Interviewer: The target is a PilZ domain-containing protein from Rhodopseudomonas: MEYAVDDKRRLPRSDIEEPAHVSFGGTSLGCVVRNISADGAAIEVANAAYIPERFRLVMIAGDVRQCRLVWIKQNRIGVAFEG

The starting design is an 85-residue minibinder: SEEEKAEIVKSLFSNLKKIAEKSGSAEEAIEREGKKLREKLGITIDLSDMVKYIEKGRYNLVKAIFKNAFEEKGFSEELFNRIFQ

Backbone model:
Amino acid sequence: MEYAVDDKRRLPRSDIEEPAHVSFGGTSLGCVVRNISADGAAIEVANAAYIPERFRLVMIAGDVRQCRLVWIKQNRIGVAFEG
Amino acid sequence: SEEEKAEIVKSLFSNLKKIAEKSGSAEEAIEREGKKLREKLGITIDLSDMVKYIEKGRYNLVKAIFKNAFEEKGFSEELFNRIFQ
């Protein structure tokens, strides 16, 4: 309950550091996945203003997710997985 | 459109593997190849990241990064495959 998703604590279990790449229009930007679920992810990327509404997330194992940008906060973005 | 693009990407992965086997003096080569991809093909990938992934044996990640960027530019599967020849 306290560990529910809407209780977005900076406590330890929800934080991961998984390298990934945001991919769109021939551009690949390095980023870090901070948490991930079946429905979406929170991602750190140096310049979120370059991120379009839709893009691909290339994960460390090489698998790819289609994403829609949901929110931007400083150097973090929240994304929803599509499909 | 084919021969020029093919020449640009020819042996790119093999060359990055050679760079990954060296340490220290590869920055100029990495920058030169990255600039060529950007200026000639509109592909923006930080090749130092690719070298780092190659050093760690993460070849599938490197392939996926190039595949997605090339698809987004509408380049053919044949052109993409030339990266790895």
């Amino acid at each position: 309950m306290e560990y529910a998703v809407d209780d977005k604590r900076r406590l330890p279990r929800s934080d991961i550091e998984e390298p990934a790449h945001v991919s769109f229009g021939g551009t690949s930007l390095g980023c870090v996945v901070r948490n991930i679920s079946a429905d979406g992810a929170a991602i750190e990327v140096a310049n979120a203003a370059y991120i379009p509404e839709r893009f691909r997330l290339v994960m460390i194992a090489g698998d790819v997710r289609q994403c829609r940008l949901v929110w931007i906060k400083q150097n973090r973005i929240g994304v929803a997985f599509e499909g | 459109s084919e021969e020029e693009k093919a020449e640009i990407v020819k042996s790119l992965f093999s060359n990055l593997k050679k760079i990954a086997e060296k340490s220290g003096s590869a920055e100029e080569a990495i920058e030169r190849e990255g600039k060529k991809l950007r200026e000639k093909l509109g592909i923006t990938i930080d090749l130092s990241d690719m070298v780092k992934y190659i050093e760690k044996g993460r070849y599938n990640l490197v392939k996926a990064i190039f595949k997605n960027a090339f698809e987004e530019k509408g380049f053919s599967e044949e052109l993409f495959n030339r990266i790895f020849q």

Where do they meet?

Designer: Mainly where the binder's helix 5 lies against the target's strands and two loops, Gly25–Gly26 and Ile60–Ala61. Binder helix 4 and the loop around Thr44 also touch. Every structure and outcome here is a computed prediction, with nothing measured in a lab.

Interviewer: What does A69V do? Binder Ala69, in helix 5, rests on target Gly26.

Designer: Predicted affinity decreases, so alanine stays. Valine still meets Gly26, but binder Lys73 loses target Gly25, suggesting that the extra bulk shifts the fit against this loop.

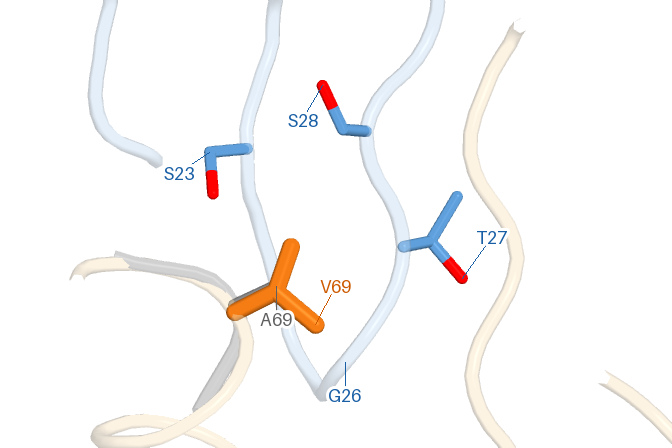
A69V beside target Gly26, with the old side chain gray, the new one orange and target residues blue. Each close-up shows one of several predicted models, with close polar atoms joined by dashes; a bond that most other predictions lack is treated as absent in the text.

Interviewer: And I65V with K73E? In helix 5, Ile65 touches target His21, and Lys73 touches target Gly25 and Gly26.

Designer: That variant is predicted to bind far worse and is dropped. It has no reliable placement on the target. Either the smaller side chain or the reversed charge could be responsible.

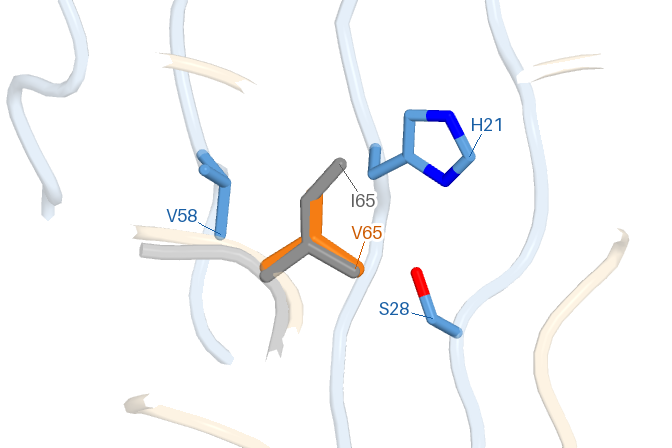
I65V near target His21, Ser28 and Val58.

Interviewer: What about A64W, where helix 5 meets target Gly62?

Designer: It underperforms badly in silico, and no trustworthy complex emerges. Alanine against glycine allows a close approach, which probably leaves no room for tryptophan.

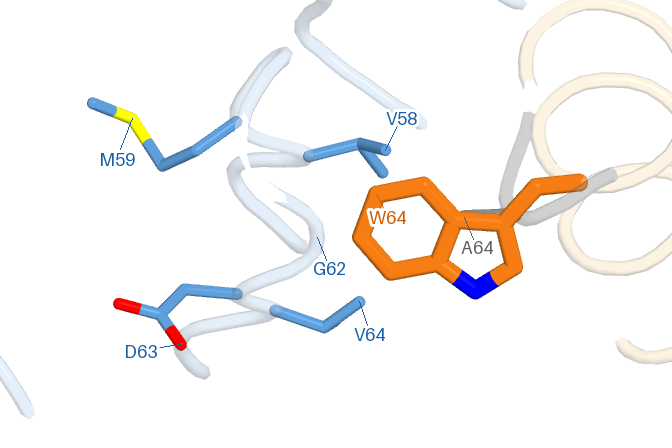
A64W near target Val58, Gly62 and Val64.

Interviewer: On the same helix, Glu71 forms a salt bridge with target Arg56. What happens with E71A?

Designer: Predicted affinity decreases sharply, leaving the start as the running best. The binder's position becomes uncertain. Alanine cannot pair with arginine, so the salt bridge appears to be an anchor.

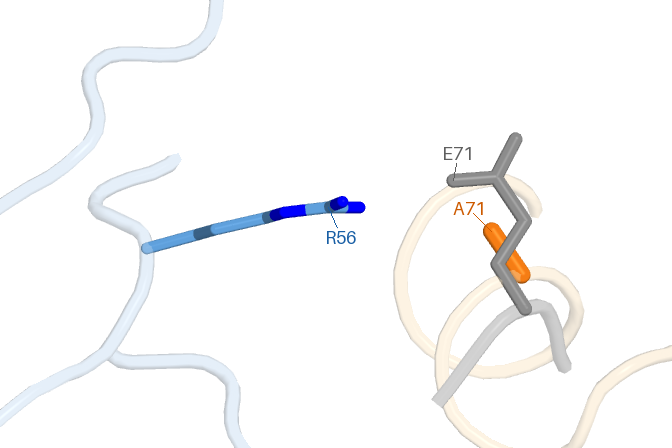
E71A opposite target Arg56.

Interviewer: How does L61F fare? Leu61, also in helix 5, leans on target Ile60.

Designer: It outperforms the start in silico and becomes the running best. The ring reaches target Pro19, Ala20, His21, Val58, Met59 and Ile60, probably covering this largely nonpolar patch more fully. Binder Glu72 also gains a salt bridge to target Arg56.

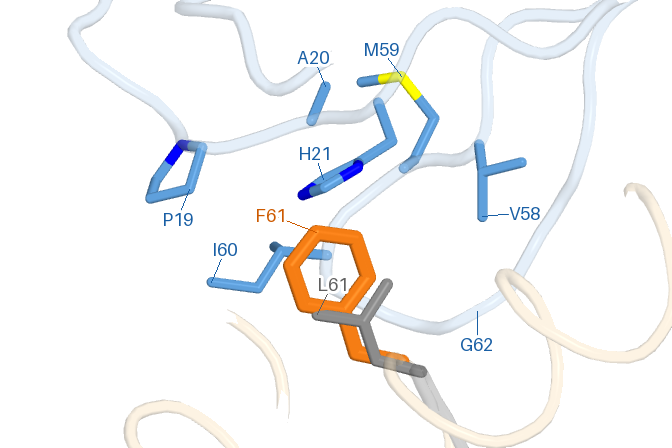
L61F among target Pro19 to His21 and Val58 to Ile60.

Interviewer: Take I43R, N68Q and E72R together. Loop residue Ile43 grazes target Gly26. In helix 5, Asn68 hydrogen-bonds to target Arg56 and touches its neighbors Val58 and Val64. Glu72 bonds to the target's Ser23, Arg56 and Phe24–Gly26 backbone.

Designer: This is expected to be a much weaker binder and is set aside. No dependable binding mode is found. Arginine seems a poor substitute for a carboxylate beside Arg56, though the edits cannot be separated.

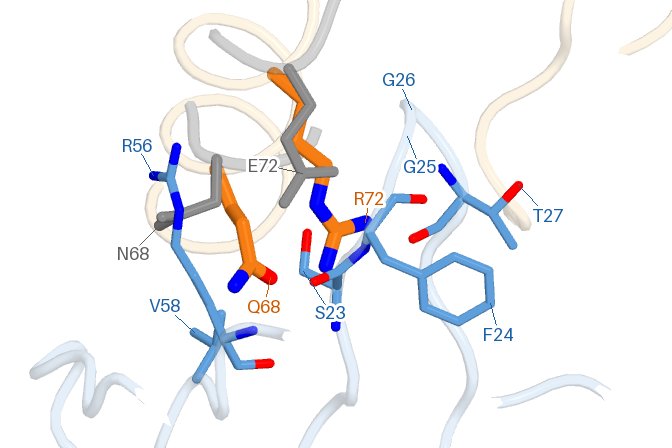
E72R and N68Q, laid onto the earlier design's pose, near target Ser23 to Thr27 and Arg56.

Interviewer: What of F61M with E71L, changing the ring on the nonpolar patch and the acid facing target Arg56?

Designer: The pair is predicted to bind far worse. Methionine keeps only target Ala20, Met59 and Ile60, while leucine makes no lasting contact. Thinner packing and the lost salt bridge may both contribute.

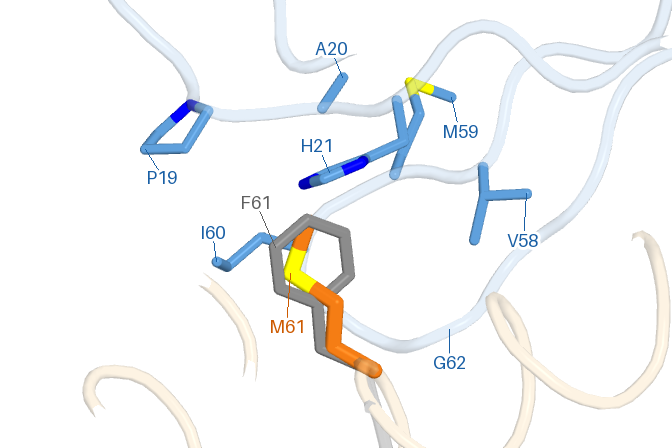
F61M near target Ala20, Met59 and Ile60.

Interviewer: And I65V, E71N and E72Q? Ile65 now touches target His21 and Val58, both glutamates pair with target Arg56, and Glu72 also holds the target's Gly25 loop.

Designer: Together they are expected to hurt. Valine keeps both partners and the amides make hydrogen bonds, but both salt bridges vanish, and binder Tyr53 leaves His21. Lost charge is a plausible cause.

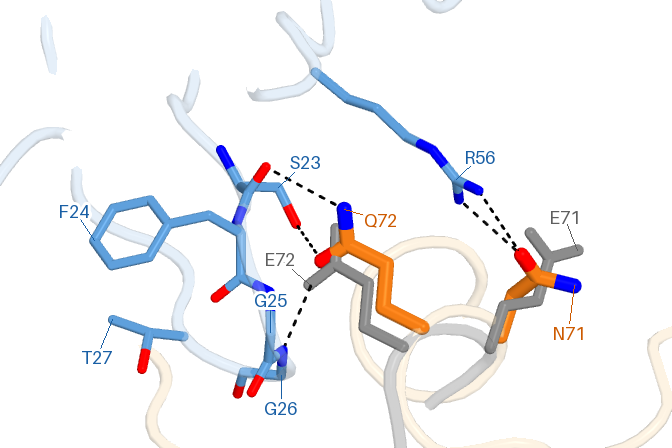
E72Q and E71N near target Ser23 to Thr27 and Arg56.

Interviewer: What about N68V with E72D? Asn68 lies on target Arg56, Val58 and Val64, while Glu72 links that arginine to the Gly25 loop.

Designer: Predicted affinity increases, and both edits join the running best. Val68 keeps those neighbors, adds target Ser23 and hydrogen-bonds to Arg56 through backbone. Asp72 preserves the loop hydrogen bonds and the salt bridge. Valine may suit the nonpolar strand surface, or the shorter acid may fit more snugly; neither can be credited alone.

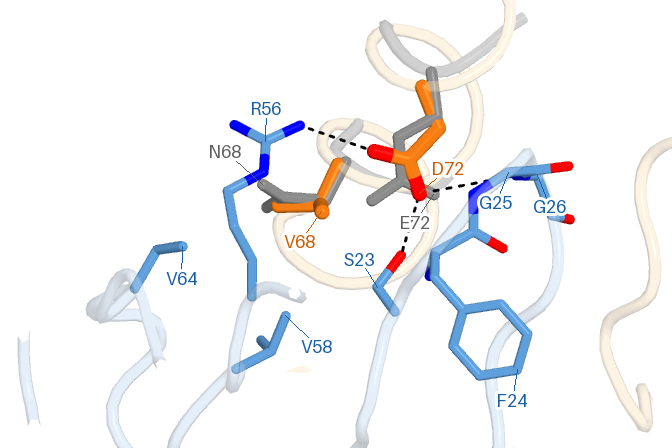
E72D and N68V near target Ser23 to Gly26, Arg56, Val58 and Val64.

Interviewer: Suppose A69S, against target Gly26, is combined with D72A, at the center of that hydrogen-bond network?

Designer: The variant underperforms the running best in silico. Serine still touches Gly26, but Ala72 merely rests on target Gly25. Losing the carboxylate's bonds is the likeliest explanation, although serine may contribute.

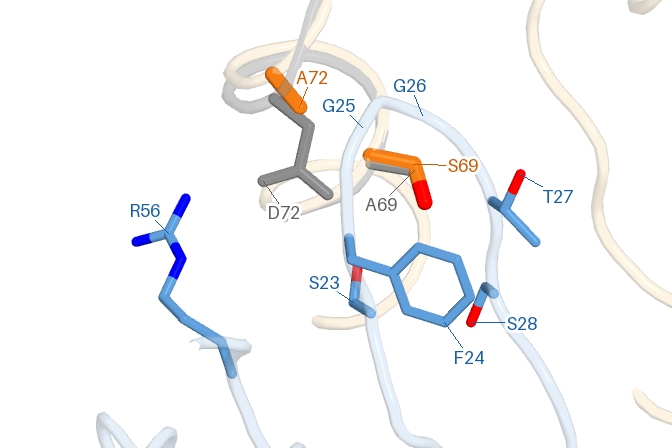
D72A and A69S near target Ser23 to Ser28 and Arg56.

Interviewer: And K73Q alone? Lys73 now touches only target Gly26.

Designer: It is predicted to bind worse, so lysine stays. Glutamine touches the same glycine, and the contacts don't explain the difference.

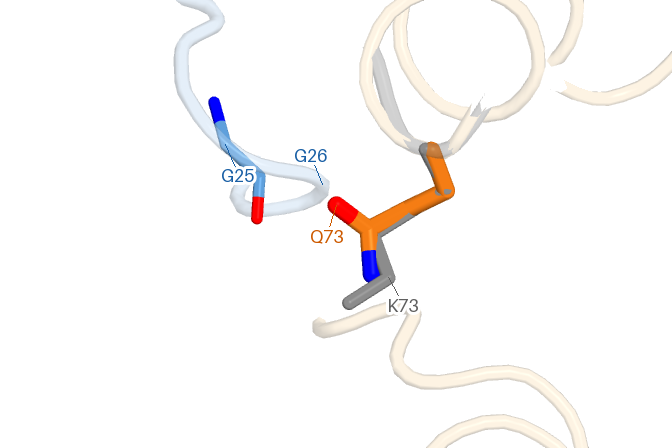
K73Q beside target Gly25 and Gly26.

Interviewer: How about R58E with A69V? Arg58, in a binder loop, lies against target Ile60, and Ala69 against target Gly26.

Designer: This is expected to be a weaker binder. Glu58 retains Ile60, and valine spreads onto target Thr27 and Ser28, but binder Tyr53 and Phe61 lose target His21. Since A69V also underperforms alone, its bulk may again shift the binder.

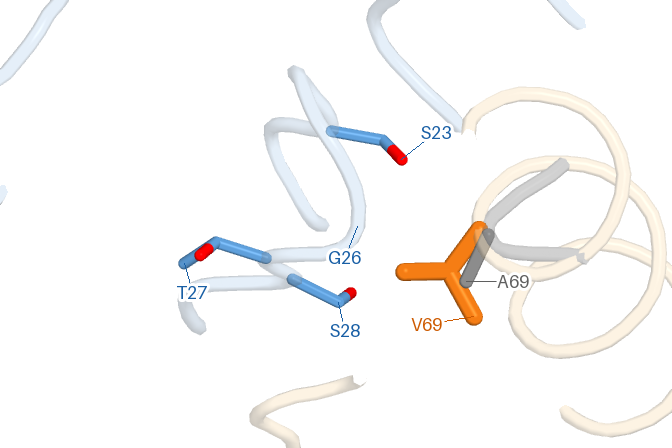
A69V near target Gly26, Thr27 and Ser28.

Interviewer: What does K17R do? Lys17, in helix 2, has no persistent contact with the target.

Designer: Predicted affinity is essentially unchanged, and the edit isn't kept. Arginine doesn't engage the target either.

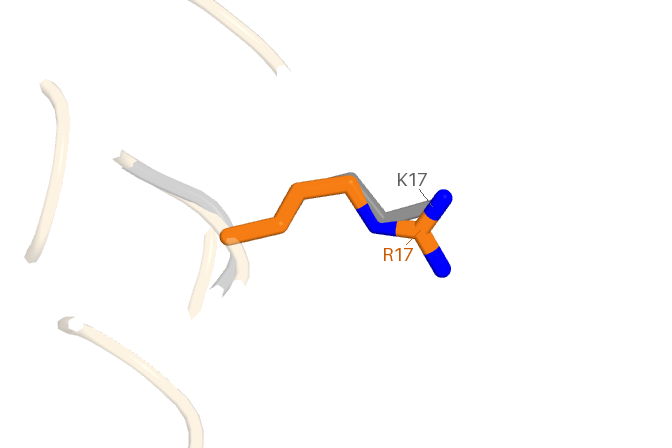
K17R, with no target residue close enough to draw.

Interviewer: And Y53Q with A64M? Tyr53, in helix 4, packs against and hydrogen-bonds to target His21; Ala64 faces target Gly62.

Designer: They are expected to hurt. Gln53 loses hold of the target, while methionine still meets Gly62. Binder Phe61 also loses His21, and Asp72 its bond to target Gly26. The missing ring or crowding at position 64 could be the cause.

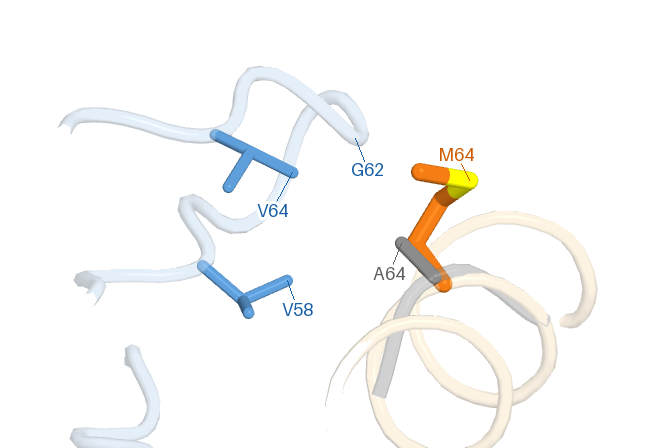
A64M near target Val58, Gly62 and Val64.

Interviewer: Consider I43S with R58F, both in binder loops. Ile43 just brushes target Gly26, and Arg58 contacts target Ile60.

Designer: Predicted affinity decreases steeply. The binder cannot be placed with confidence, so there are no contacts to show which edit matters.

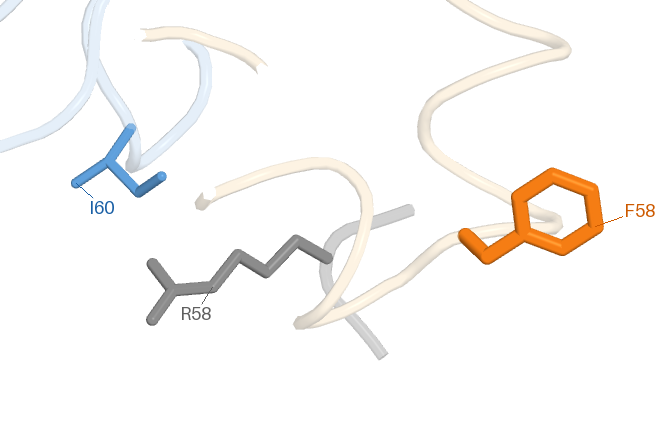
R58F, laid onto the earlier design's pose, beside target Ile60.

Interviewer: What about I43L alone, at that glancing contact with target Gly26?

Designer: It is predicted to bind about equally well, so the running best stands. Leucine settles against Gly26, apparently adding little.

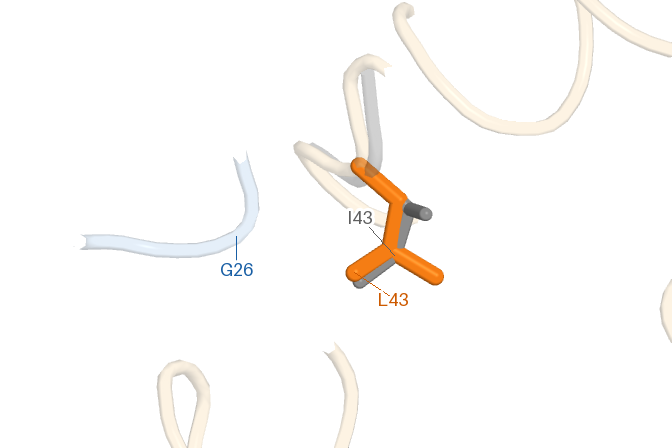
I43L beside target Gly26.

Interviewer: And R58I with K73Q, where the old residues touch target Ile60 and Gly26, respectively?

Designer: The variant roughly matches the running best in silico and isn't adopted. Both contacts persist, though binder Tyr53 loses target His21. Because K73Q alone underperforms, isoleucine may compensate through nonpolar packing against Ile60.

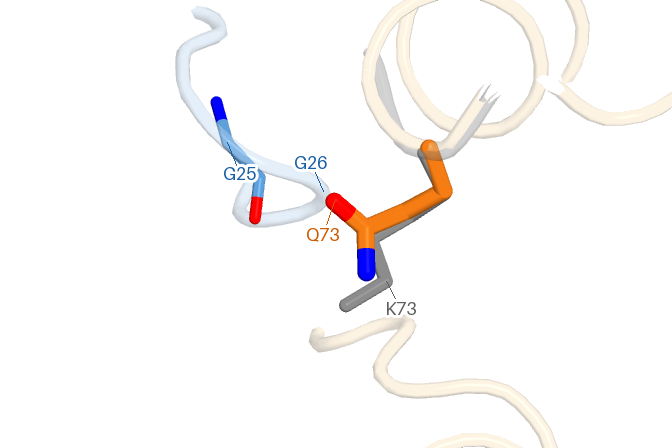
K73Q near target Gly25 and Gly26.

Interviewer: What happens with I43L, E55Q and R82K? Ile43 skims target Gly26, while Glu55 in helix 4 and Arg82 in helix 6 have no stable target partner.

Designer: The combination is expected to help, and all three are kept. Leucine rests on Gly26, binder Ala69 loses that contact, and the other two new residues stay off the target. With I43L neutral alone, the contacts don't account for the gain.

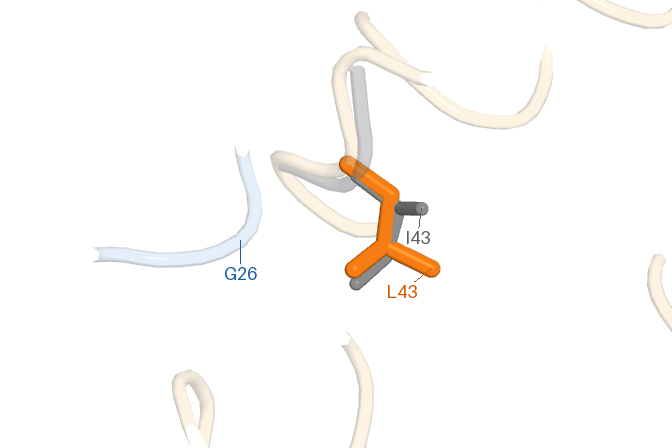
I43L next to target Gly26.

Interviewer: Which design is best overall?

Designer: That one, carrying I43L, E55Q, L61F, N68V, E72D and R82K. It is predicted to bind far better than the start, with a confidently modelled interface: SEEEKAEIVKSLFSNLKKIAEKSGSAEEAIEREGKKLREKLGLTIDLSDMVKYIQKGRYNFVKAIFKVAFEDKGFSEELFNKIFQ

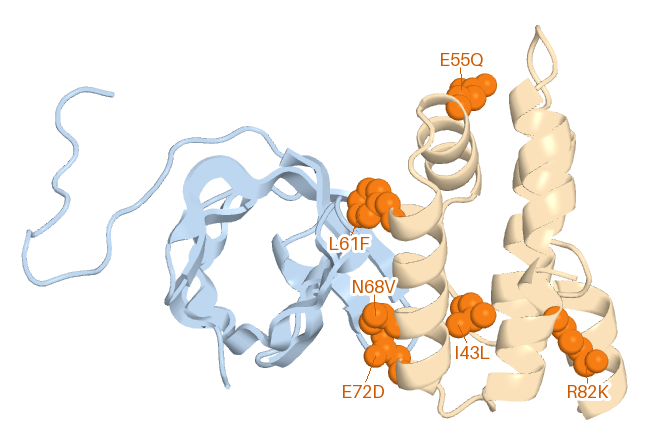
The final complex, with the target pale blue, the binder pale orange and side chains that differ from the start as orange spheres.

Interviewer: So what does this target want from a binder?

Designer: The predictions favor a helix 5 that combines nonpolar packing with two acids. Phe61 covers the patch around target His21 and Ile60, with Ile65 and Val68 continuing across target Val58. Glu71 pairs with target Arg56, and an acid at binder position 72 joins that arginine to the target's Ser23 and Phe24–Gly26 backbone, with aspartate favored alongside Val68. At the edges, the best design keeps Tyr53 on target His21, Lys73 on target Gly26, and backbone bonds from Thr44 to target Gly26 and Ser28.

The predictions disfavor removing either acid, enlarging binder Ala64 or Ala69 where they face target glycines, and putting polar residues at binder position 43. E71A, A64W and A69V are each predicted to hurt alone, while the warnings about positions 72 and 43 rest on combined edits and are less certain.